# Tuning an antibody Fv against a bacterial Mrr domain

The target is a bacterial type IV restriction endonuclease Mrr domain-containing protein: MNRRWGELANKMGTLVEDLVAPSLPRIVREVLGQEVADLSVWRKRKLKDGRTWEFDAIAITEGQQVGLNSTKSSLRSADVDHLVTKEVAAFREFFPEYAHYPVVGILASLAVEESVLNYAERQGLVVLGVGDELMEIKNRPGFTLKFW

The starting binder is an antibody Fv: VH: QVQLVQSGAEVKKPGSSVKVSCKASGGDFDFATLGWVRQAPGQGLEWVGSVLALVSHTNYARKFQGRVTITADKSSNIAYMELTSLRFEDTAVYYCARILYYKEESGGETRRYMELVWGQGTTVTVSS VL: QSALTQPPSASGSPGQSVTISCTGTYNNPQFWNWISWYQQHAGKVPKLMIFEVSNRASGVPDRFSGSKSGNTASLTVSGLQAEDEADYYCSSKLIGTTTFVFGGGTKLTVL

Backbone model:
């Protein structure tokens, strides 16, 4: 299983395009109680200094909140760390027009080990895994969602 | 080298059903989206729907919702499209397509690629 | 009615350039960033020529080029050759779905 996922990591684009992004309006509604006003997929921005950042998916809600998605074939603790320590800050820097919107982090993956799920929950992140045919929330009841 | 080979032509009566197969070889099936596009005689291309083979996630164009079922069998690398309650206007060539998006990070750059491969088409004729 | 409108025909002489337009009312800029172009010779399967506005698919000659401005995408075929005579379709994907939308097609004639 790990070998299969590792070999196909470069092909995660189809998962983002055709499974994760189509699921996000429902997930945002379930988690935030809001409708998505603007959904971006594979959103890249370049700053005047030449630095670039690309986000797998960005959901802007009608209530001025942001769902920031990162998608992995298999979720590792380093991916949780990257979202928390790098991606949220990058989002505010690269999209200053939304810097005052609260941000929630949404991790999506085909495979999630329990220890990594526990870690993501402690960091206040939504974790999505694959249900029967859709992405589904894997967080346990009572987890505390963090807004950045 | 990816090839998609579809089942042969079908002649059907109104009200019946057709199931077209699309066998993929020489490429990644599990992480691909298998789409279906039809083309009526003398007309343009029309999206029918798709399935993401890995998890059997489907999406159907509104026009076909309730009449189409699209499936994928990962063990045989075959996708299927079944269309029910056939009408004369369903007469068309039905193409399957394998669609794969790549995302790579190399040298600090993210690059995206799209691969799309068509099957040879299956003619479905609805006639009384 | 199609969300993407193309002229029904276009023509040019060998060696000339022809531009085929693709316009629509869908206002999401990311929809227009995913415009692709397909070539279909009579009796043949469609072939992907251009994806993501201007990226040529493998094996496509550089005389095929794409661009966009606002809600208009364009395919330009320069140095026209007889084998370029075909139907050309623009297409894009509705954001956050797997659904492709196709233009009505343009028949390109090489005179």
């Amino acid at each position: 299983m790990n070998r299969r996922w590792g070999e196909l990591a470069n092909k995660m684009g189809t998962l983002v395009e055709d499974l994760v992004a189509p699921s996000l309006p429902r997930i945002v509604r379930e988690v935030l109680g809001q409708e998505v006003a603007d959904l971006s997929v594979w959103r890249k921005r370049k700053l005047k200094d030449g630095r670039t950042w690309e986000f797998d998916a960005i959901a802007i809600t009608e209530g001025q909140q942001v769902g920031l998605n990162s998608t992995k074939s298999s979720l590792r603790s380093a991916d949780v760390d990257h979202l928390v320590t790098k991606e949220v800050a990058a989002f505010r820097e690269f999209f200053p027009e939304y810097a005052h919107y609260p941000v929630v982090g949404i991790l999506a993956s085909l495979a999630v080990e329990e220890s990594v799920l526990n870690y993501a929950e402690r960091q206040g992140l939504v974790v999505l895994g694959v249900g029967d045919e859709l992405m589904e929330i894997k967080n346990r009841p009572g987890f505390t969602l963090k807004f950045w | 080298q990816v090839q998609l080979v579809q089942s042969g032509a079908e002649v059907k009566k109104p009200g019946s059903s057709v199931k077209v197969s699309c066998k993929a070889s020489g490429g990644d099936f599990d992480f691909a989206t298998l789409g279906w596009v039809r083309q009526a005689p003398g007309q343009g291309l029309e999206w029918v729907g798709s399935v993401l083979a890995l998890v059997s996630h489907t999406n159907y164009a509104r026009k076909f919702q309730g009449r189409v079922t699209i499936t994928a069998d990962k063990s045989s690398n075959i996708a299927y499209m079944e269309l029910t309650s056939l009408r004369f206007e369903d007469t068309a060539v039905y193409y399957c397509a394998r669609i794969l998006y790549y995302k790579e990070e190399s040298g600090g750059e993210t690059r995206r690629y799209m691969e799309l491969v068509w099957g040879q088409g299956t003619t479905v004729t609805v006639s009384s | 009615q199609s969300a993407l409108t193309q002229p029904p025909s276009a023509s040019g002489s060998p060696g000339q350039s022809v531009t085929i337009s693709c316009t629509g009312t869908y206002n999401n800029p990311q929809f227009w960033n995913w415009i692709s172009w397909y070539q279909q010779h009579a009796g043949k399967v469609p072939k992907l020529m251009i994806f993501e506005v201007s990226n040529r698919a493998s094996g496509v000659p550089d005389r095929f080029s794409g661009s966009k401005s606002g809600n208009t995408a364009s395919l330009t075929v320069s140095g026209l050759q007889a084998e370029d005579e075909a139907d050309y379709y623009c297409s894009s994907k509705l954001i956050g779905t797997t659904t492709f939308v196709f233009g009505g097609g343009t028949k390109l004639t090489v005179l």

Numbering runs sequentially along each chain. Binder residues are marked heavy or light, and unmarked residues belong to the target. All structures and binding effects are computed, with no experimental measurements behind them.

The site combines a helical stretch from Trp5 to Pro22, a strand around Val41 and Trp42, and loops carrying Leu110 and Glu133. Each design edits the baseline, the best sequence so far.

## The helical face and its neighbors

The first design combines heavy F31I and S56V. Heavy Phe31 rests against Leu110, while heavy Ser56 only grazes Glu133. Predicted binding is essentially unchanged. Heavy Ile31 leans on Lys11 instead, and heavy Val56 stays peripheral, so one contact may simply replace another.

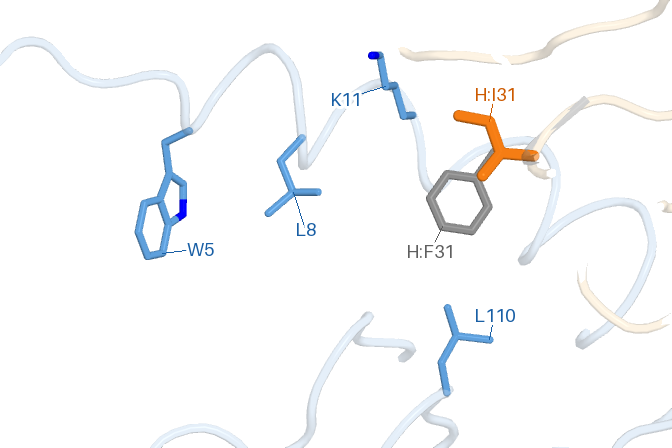
Heavy F31I near Trp5, Leu8, Lys11 and Leu110, with the old side chain gray, the new one orange and target residues blue. Only one of the repeated predictions is pictured each time, with dashes for its possible hydrogen bonds; the description keeps to bonds found in a majority of the models.

Heavy F31L again replaces the ring touching Leu110, now with light I95E at a residue that skims Leu39 and Val41. This design comes out behind in the prediction. Heavy Leu31 meets Lys11, and light Glu95 contacts Leu39 and hydrogen-bonds to the Val41 backbone, while heavy His57 loses its bond to the Glu133 backbone. A charge beside hydrophobic residues may be costly, but either edit could be responsible.

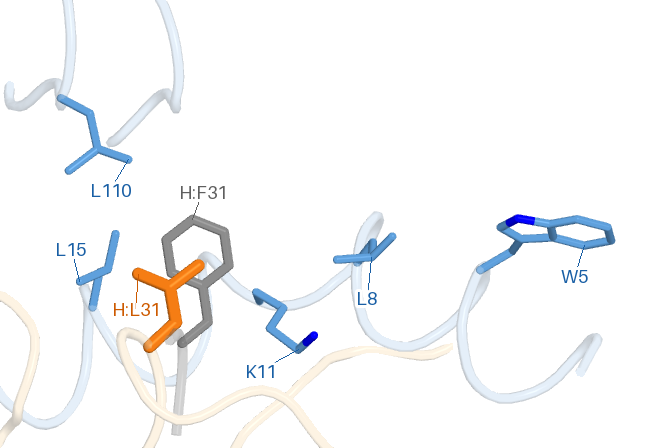
Heavy F31L with Trp5, Leu8, Lys11, Leu15 and Leu110.

Light W34R replaces a tryptophan that has only slight contact with Glu17. The edit is expected to enhance affinity and enters the baseline. Light Arg34 forms a salt bridge with Glu17 and a hydrogen bond to the Val41 backbone. Tying helix to strand with one long, positive side chain apparently outweighs a lost salt bridge between heavy Lys103 and Asp56.

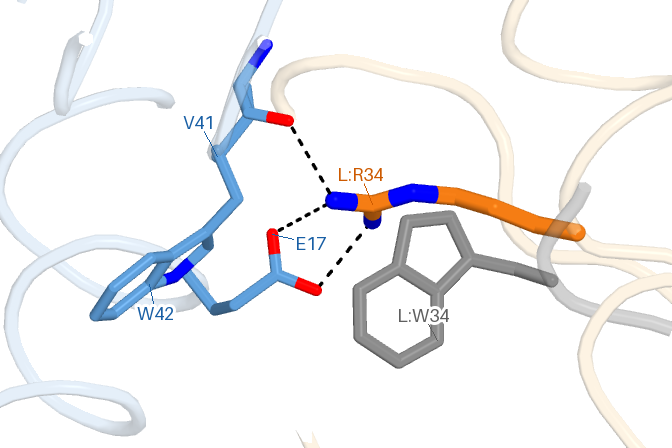
Light W34R with Glu17, Val41 and Trp42.

Heavy T33I alters a threonine that hydrogen-bonds to Asp18. It is predicted to impair binding severely. Heavy Ile33 still presses against Asp18, but has no hydroxyl to offer. Covering a carboxylate while removing its partner is costly, which probably explains why new contacts elsewhere do not compensate.

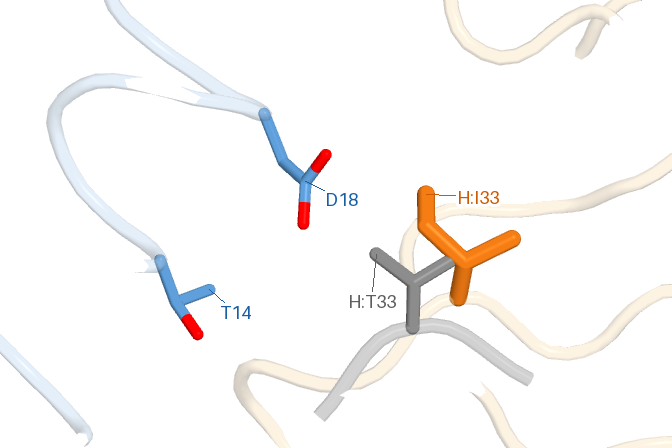
Heavy T33I with Thr14 and Asp18.

Heavy Y101G and light Q30G remove two side chains. Heavy Tyr101 lies across Gly13, Thr14 and Glu17, and light Gln30 lies along Ser40 and Val41, bonding to the latter's backbone. The pair is expected to reduce affinity. Heavy Gly101 retains only backbone hydrogen bonds, light Gly30 has no lasting contact, and light Arg34 loses its Val41 bond. Lost packing at either position could account for the decline.

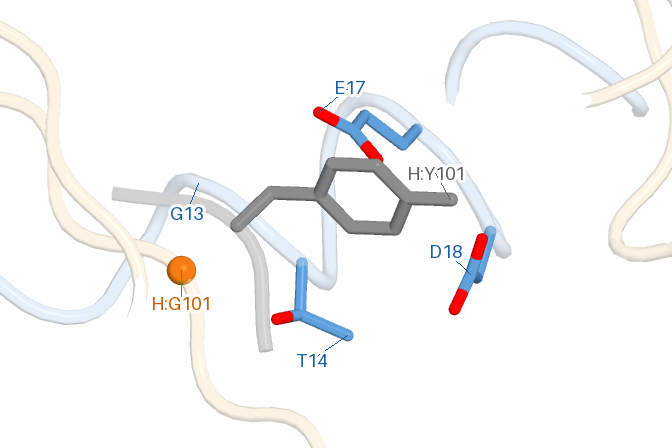
Heavy Y101G with Gly13, Thr14, Glu17 and Asp18.

## The rim of the interface

Heavy D28I replaces a salt-bridge partner of Lys11, and heavy S56G trims the serine near Glu133. The prediction stays about level. Heavy Ile28 loses touch with the target, and heavy Gly56 remains marginal. The salt bridge may be worth little, as exposed ones often are, or a new bond from the heavy Phe31 backbone to Thr14 may offset it.

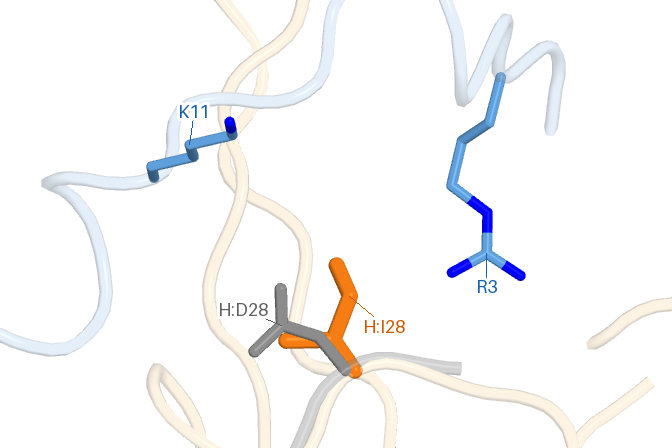
Heavy D28I with Arg3 and Lys11.

Heavy L34F changes a residue with no persistent target contact, alongside heavy H57N, where histidine touches Leu19 and bonds to the Glu133 backbone. This design comes out ahead in the prediction, and both edits are carried forward. Heavy Asn57 makes the same contacts, and heavy Phe34 stays off the target. The contacts do not explain the gain or show which edit supplies it.

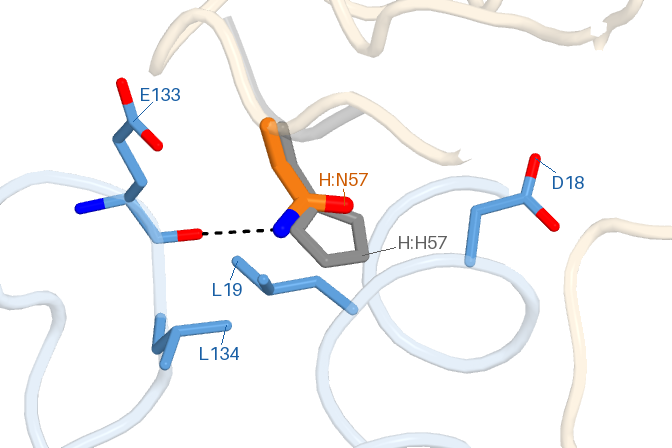
Heavy H57N with Asp18, Leu19, Glu133 and Leu134.

Light I95R puts a long, charged side chain where isoleucine brushes Leu39 and Val41. Affinity is expected to fall. Light Arg95 contacts Leu39 and bonds to the Ala37 backbone, but light Arg34 loses its Val41 bond, and heavy Phe31 and heavy Leu54 leave Leu15. Accommodating arginine may disturb the wider fit.

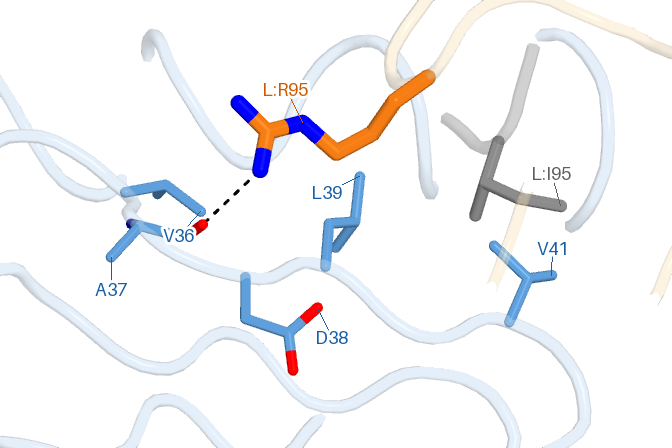
Light I95R with Val36, Ala37, Asp38, Leu39 and Val41.

Heavy T110I edits a residue whose backbone hydrogen-bonds to Lys44. It makes little difference to predicted binding. Heavy Ile110 only skims Lys44 and Glu54, and one backbone bond between heavy Tyr101 and Thr14 disappears. This edge of the interface seems tolerant.

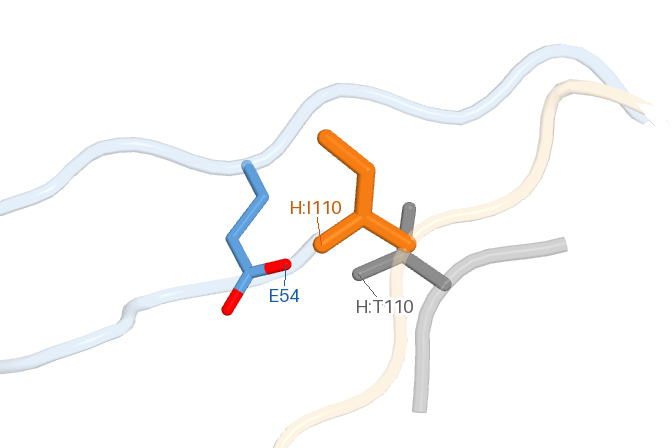
Heavy T110I beside Glu54.

## Heavy-chain loops along the helix

Heavy Y101L exchanges the ring covering Gly13, Thr14 and Glu17 for a branched side chain. The edit is predicted to impair binding. Heavy Leu101 touches the same residues and keeps backbone bonds to the helix, though heavy Phe31 loses Lys11. Shape may be the difference, since a flat ring can lie closely over the surface a glycine leaves open.

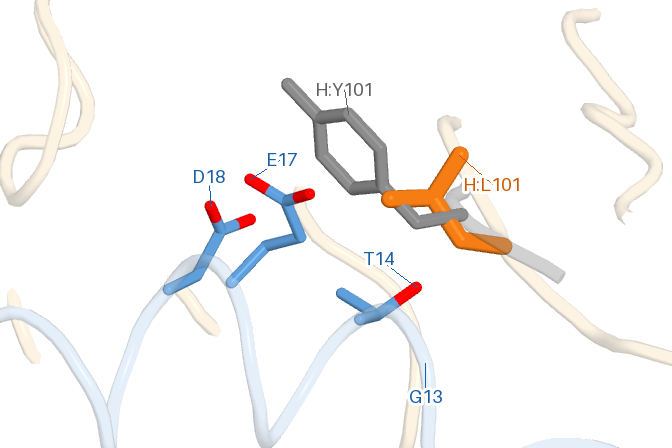
Heavy Y101L with Gly13, Thr14, Glu17 and Asp18.

Heavy F31I returns, paired with light G96E. In this baseline, heavy Phe31 touches Lys11, Leu15 and Leu110, while light Gly96 sits loosely by Ala21, Pro22, Leu39 and Val41. The design falls behind in the prediction. Heavy Ile31 contacts Leu8, Lys11 and Leu15, light Glu96 merely brushes Pro22, and light Arg34 loses its Val41 bond. F31I was tolerated earlier, which casts suspicion on a glutamate in nonpolar surroundings, although the baseline has since changed.

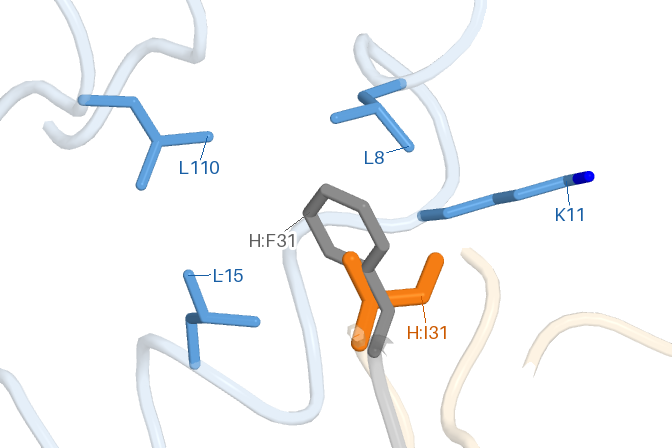
Heavy F31I with Leu8, Lys11, Leu15 and Leu110.

Heavy D28L replaces an aspartate now hardly touching Lys11, and heavy L52M replaces a leucine resting on Leu19. Together they are expected to reduce affinity. Heavy Leu28 makes no stable contact. Heavy Met52 reaches both Thr14 and Leu19, but heavy Phe31 and heavy Leu54 lose Leu15. The longer methionine may unsettle this hydrophobic patch, though its effect is not isolated.

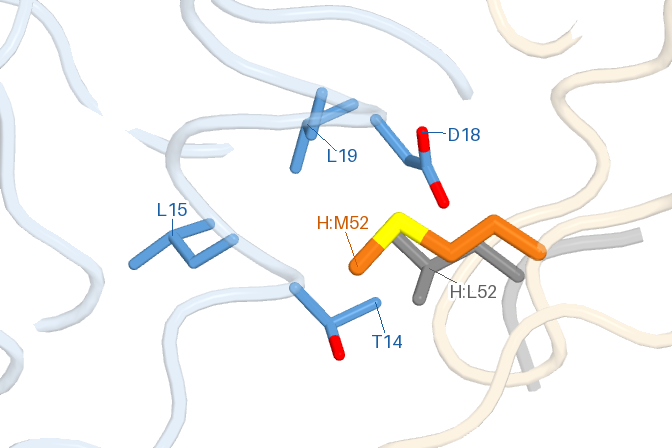
Heavy L52M with Thr14, Leu15, Asp18 and Leu19.

## Strand and loop contacts around the helix

Light N28D and I95V alter residues in faint contact with the strand, the asparagine at Asp38 and Leu39 and the isoleucine at Leu39 and Val41. Predicted affinity holds roughly steady. Light Asp28 brings a like charge close to Asp38, while light Val95 settles against Leu39. The effects may cancel, or both may be small.

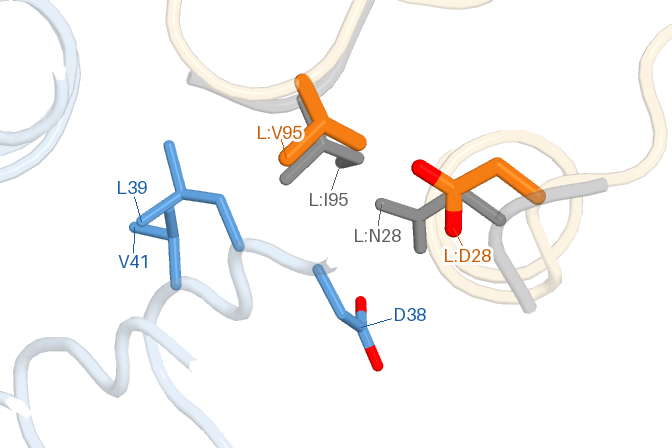
Light I95V and N28D with Asp38, Leu39 and Val41.

Heavy V55R replaces a valine touching Leu19 and Val130, while heavy Y101N removes the ring over Gly13, Thr14 and Glu17. The combination is predicted to impair binding. Heavy Arg55 lies against Val130 and Asp132, leaving Leu19. Heavy Asn101 keeps backbone bonds but no longer packs against Thr14. Reduced hydrophobic cover at either position is a plausible cause.

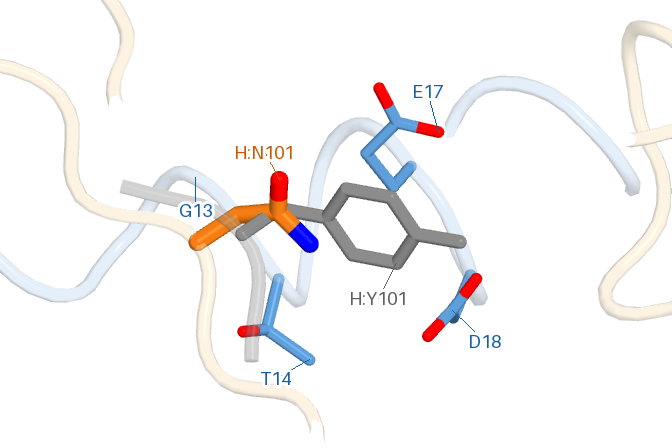
Heavy Y101N with Gly13, Thr14, Glu17 and Asp18.

The same two residues change in heavy V55R with Y101H. This design is about even with the baseline in the prediction. Heavy Arg55 touches Val130 and bonds to the Gly131 backbone, while heavy His101 covers Gly13 and Glu17 without the earlier backbone bonds. Because only heavy position 101 differs from the preceding design, histidine appears preferable to asparagine, supporting the idea that a ring matters more than those bonds.

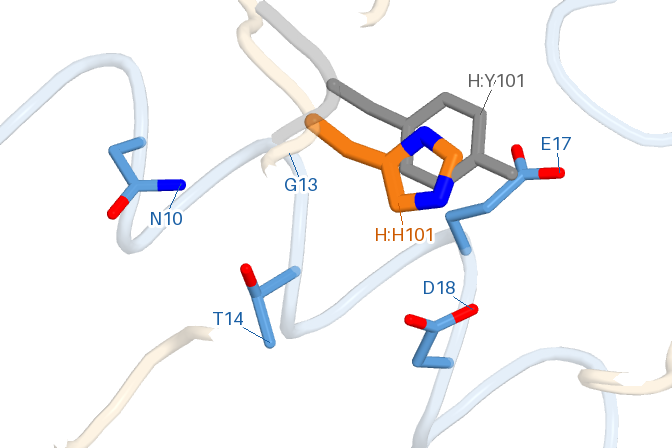
Heavy Y101H with Asn10, Gly13, Thr14, Glu17 and Asp18.

Heavy I99P changes a residue that just brushes Thr14, and light I35L changes one with no regular target contact. The pair is expected to enhance affinity and joins the baseline. Heavy Pro99 only grazes Asn10 and Asp18, and light Leu35 stays clear, but the binder shifts on the target. Heavy Tyr101 gains packing and a hydrogen bond with Asp18, plus a backbone bond to Asn10, while some contacts with Leu15, Leu19 and Val130 go. Proline may favorably constrain the loop, but neither edit is tested alone.

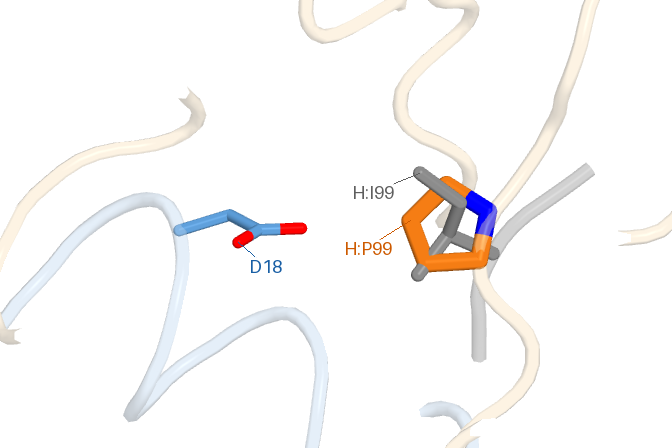
Heavy I99P beside Asp18.

Heavy R111E reverses the charge of a residue in passing contact with Lys44. Predicted binding scarcely moves, so the baseline stands. Heavy Glu111 does form a salt bridge with Lys44, but at the rim, competition from water probably leaves little net gain.

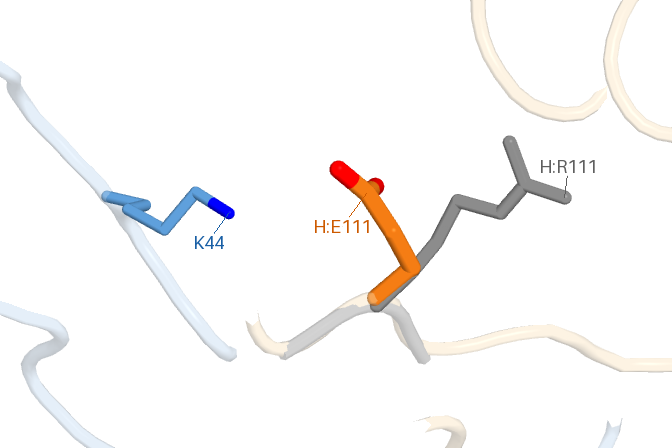
Heavy R111E beside Lys44.

## What the target wants from a binder

The best design carries heavy L34F, H57N and I99P with light W34R and I35L. It comes out far ahead of the start in the prediction, with a confidently modelled interface.

Its sequence is: VH: QVQLVQSGAEVKKPGSSVKVSCKASGGDFDFATFGWVRQAPGQGLEWVGSVLALVSNTNYARKFQGRVTITADKSSNIAYMELTSLRFEDTAVYYCARPLYYKEESGGETRRYMELVWGQGTTVTVSS VL: QSALTQPPSASGSPGQSVTISCTGTYNNPQFWNRLSWYQQHAGKVPKLMIFEVSNRASGVPDRFSGSKSGNTASLTVSGLQAEDEADYYCSSKLIGTTTFVFGGGTKLTVL

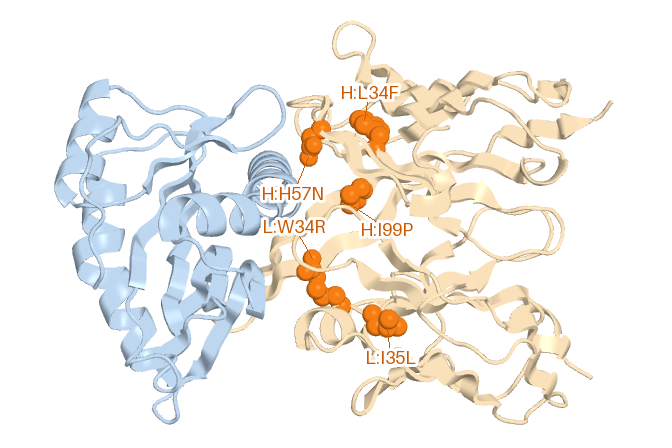
The whole final complex, with the target pale blue, the binder pale orange and side chains that differ from the start as orange spheres.

Above all, the predictions favor polar partners for Glu17 and Asp18. Light Arg34 pairs with Glu17, light Lys93 bridges to both acids, and heavy Thr33 and heavy Tyr101 hydrogen-bond to Asp18. Heavy position 101 appears to need a flat ring against the helix.

Around that center, the favored design keeps hydrophobic side chains: heavy Phe31 against Lys11, Leu15 and Leu110, heavy Leu52 against Leu19, and light Ile95 against Val41. Light Asn28 and light Gln30 bond to the strand's backbone, and heavy Arg112 covers Trp42 and pairs with Glu54, though none of these three is tested alone. Residues with little direct contact also deserve attention, since they feature in both paired gains.

The predictions argue against a hydrophobic replacement for heavy Thr33, losing the ring at heavy 101, and, less certainly, charges at light 95 or 96. They offer little reward for peripheral salt bridges to Lys11 or Lys44.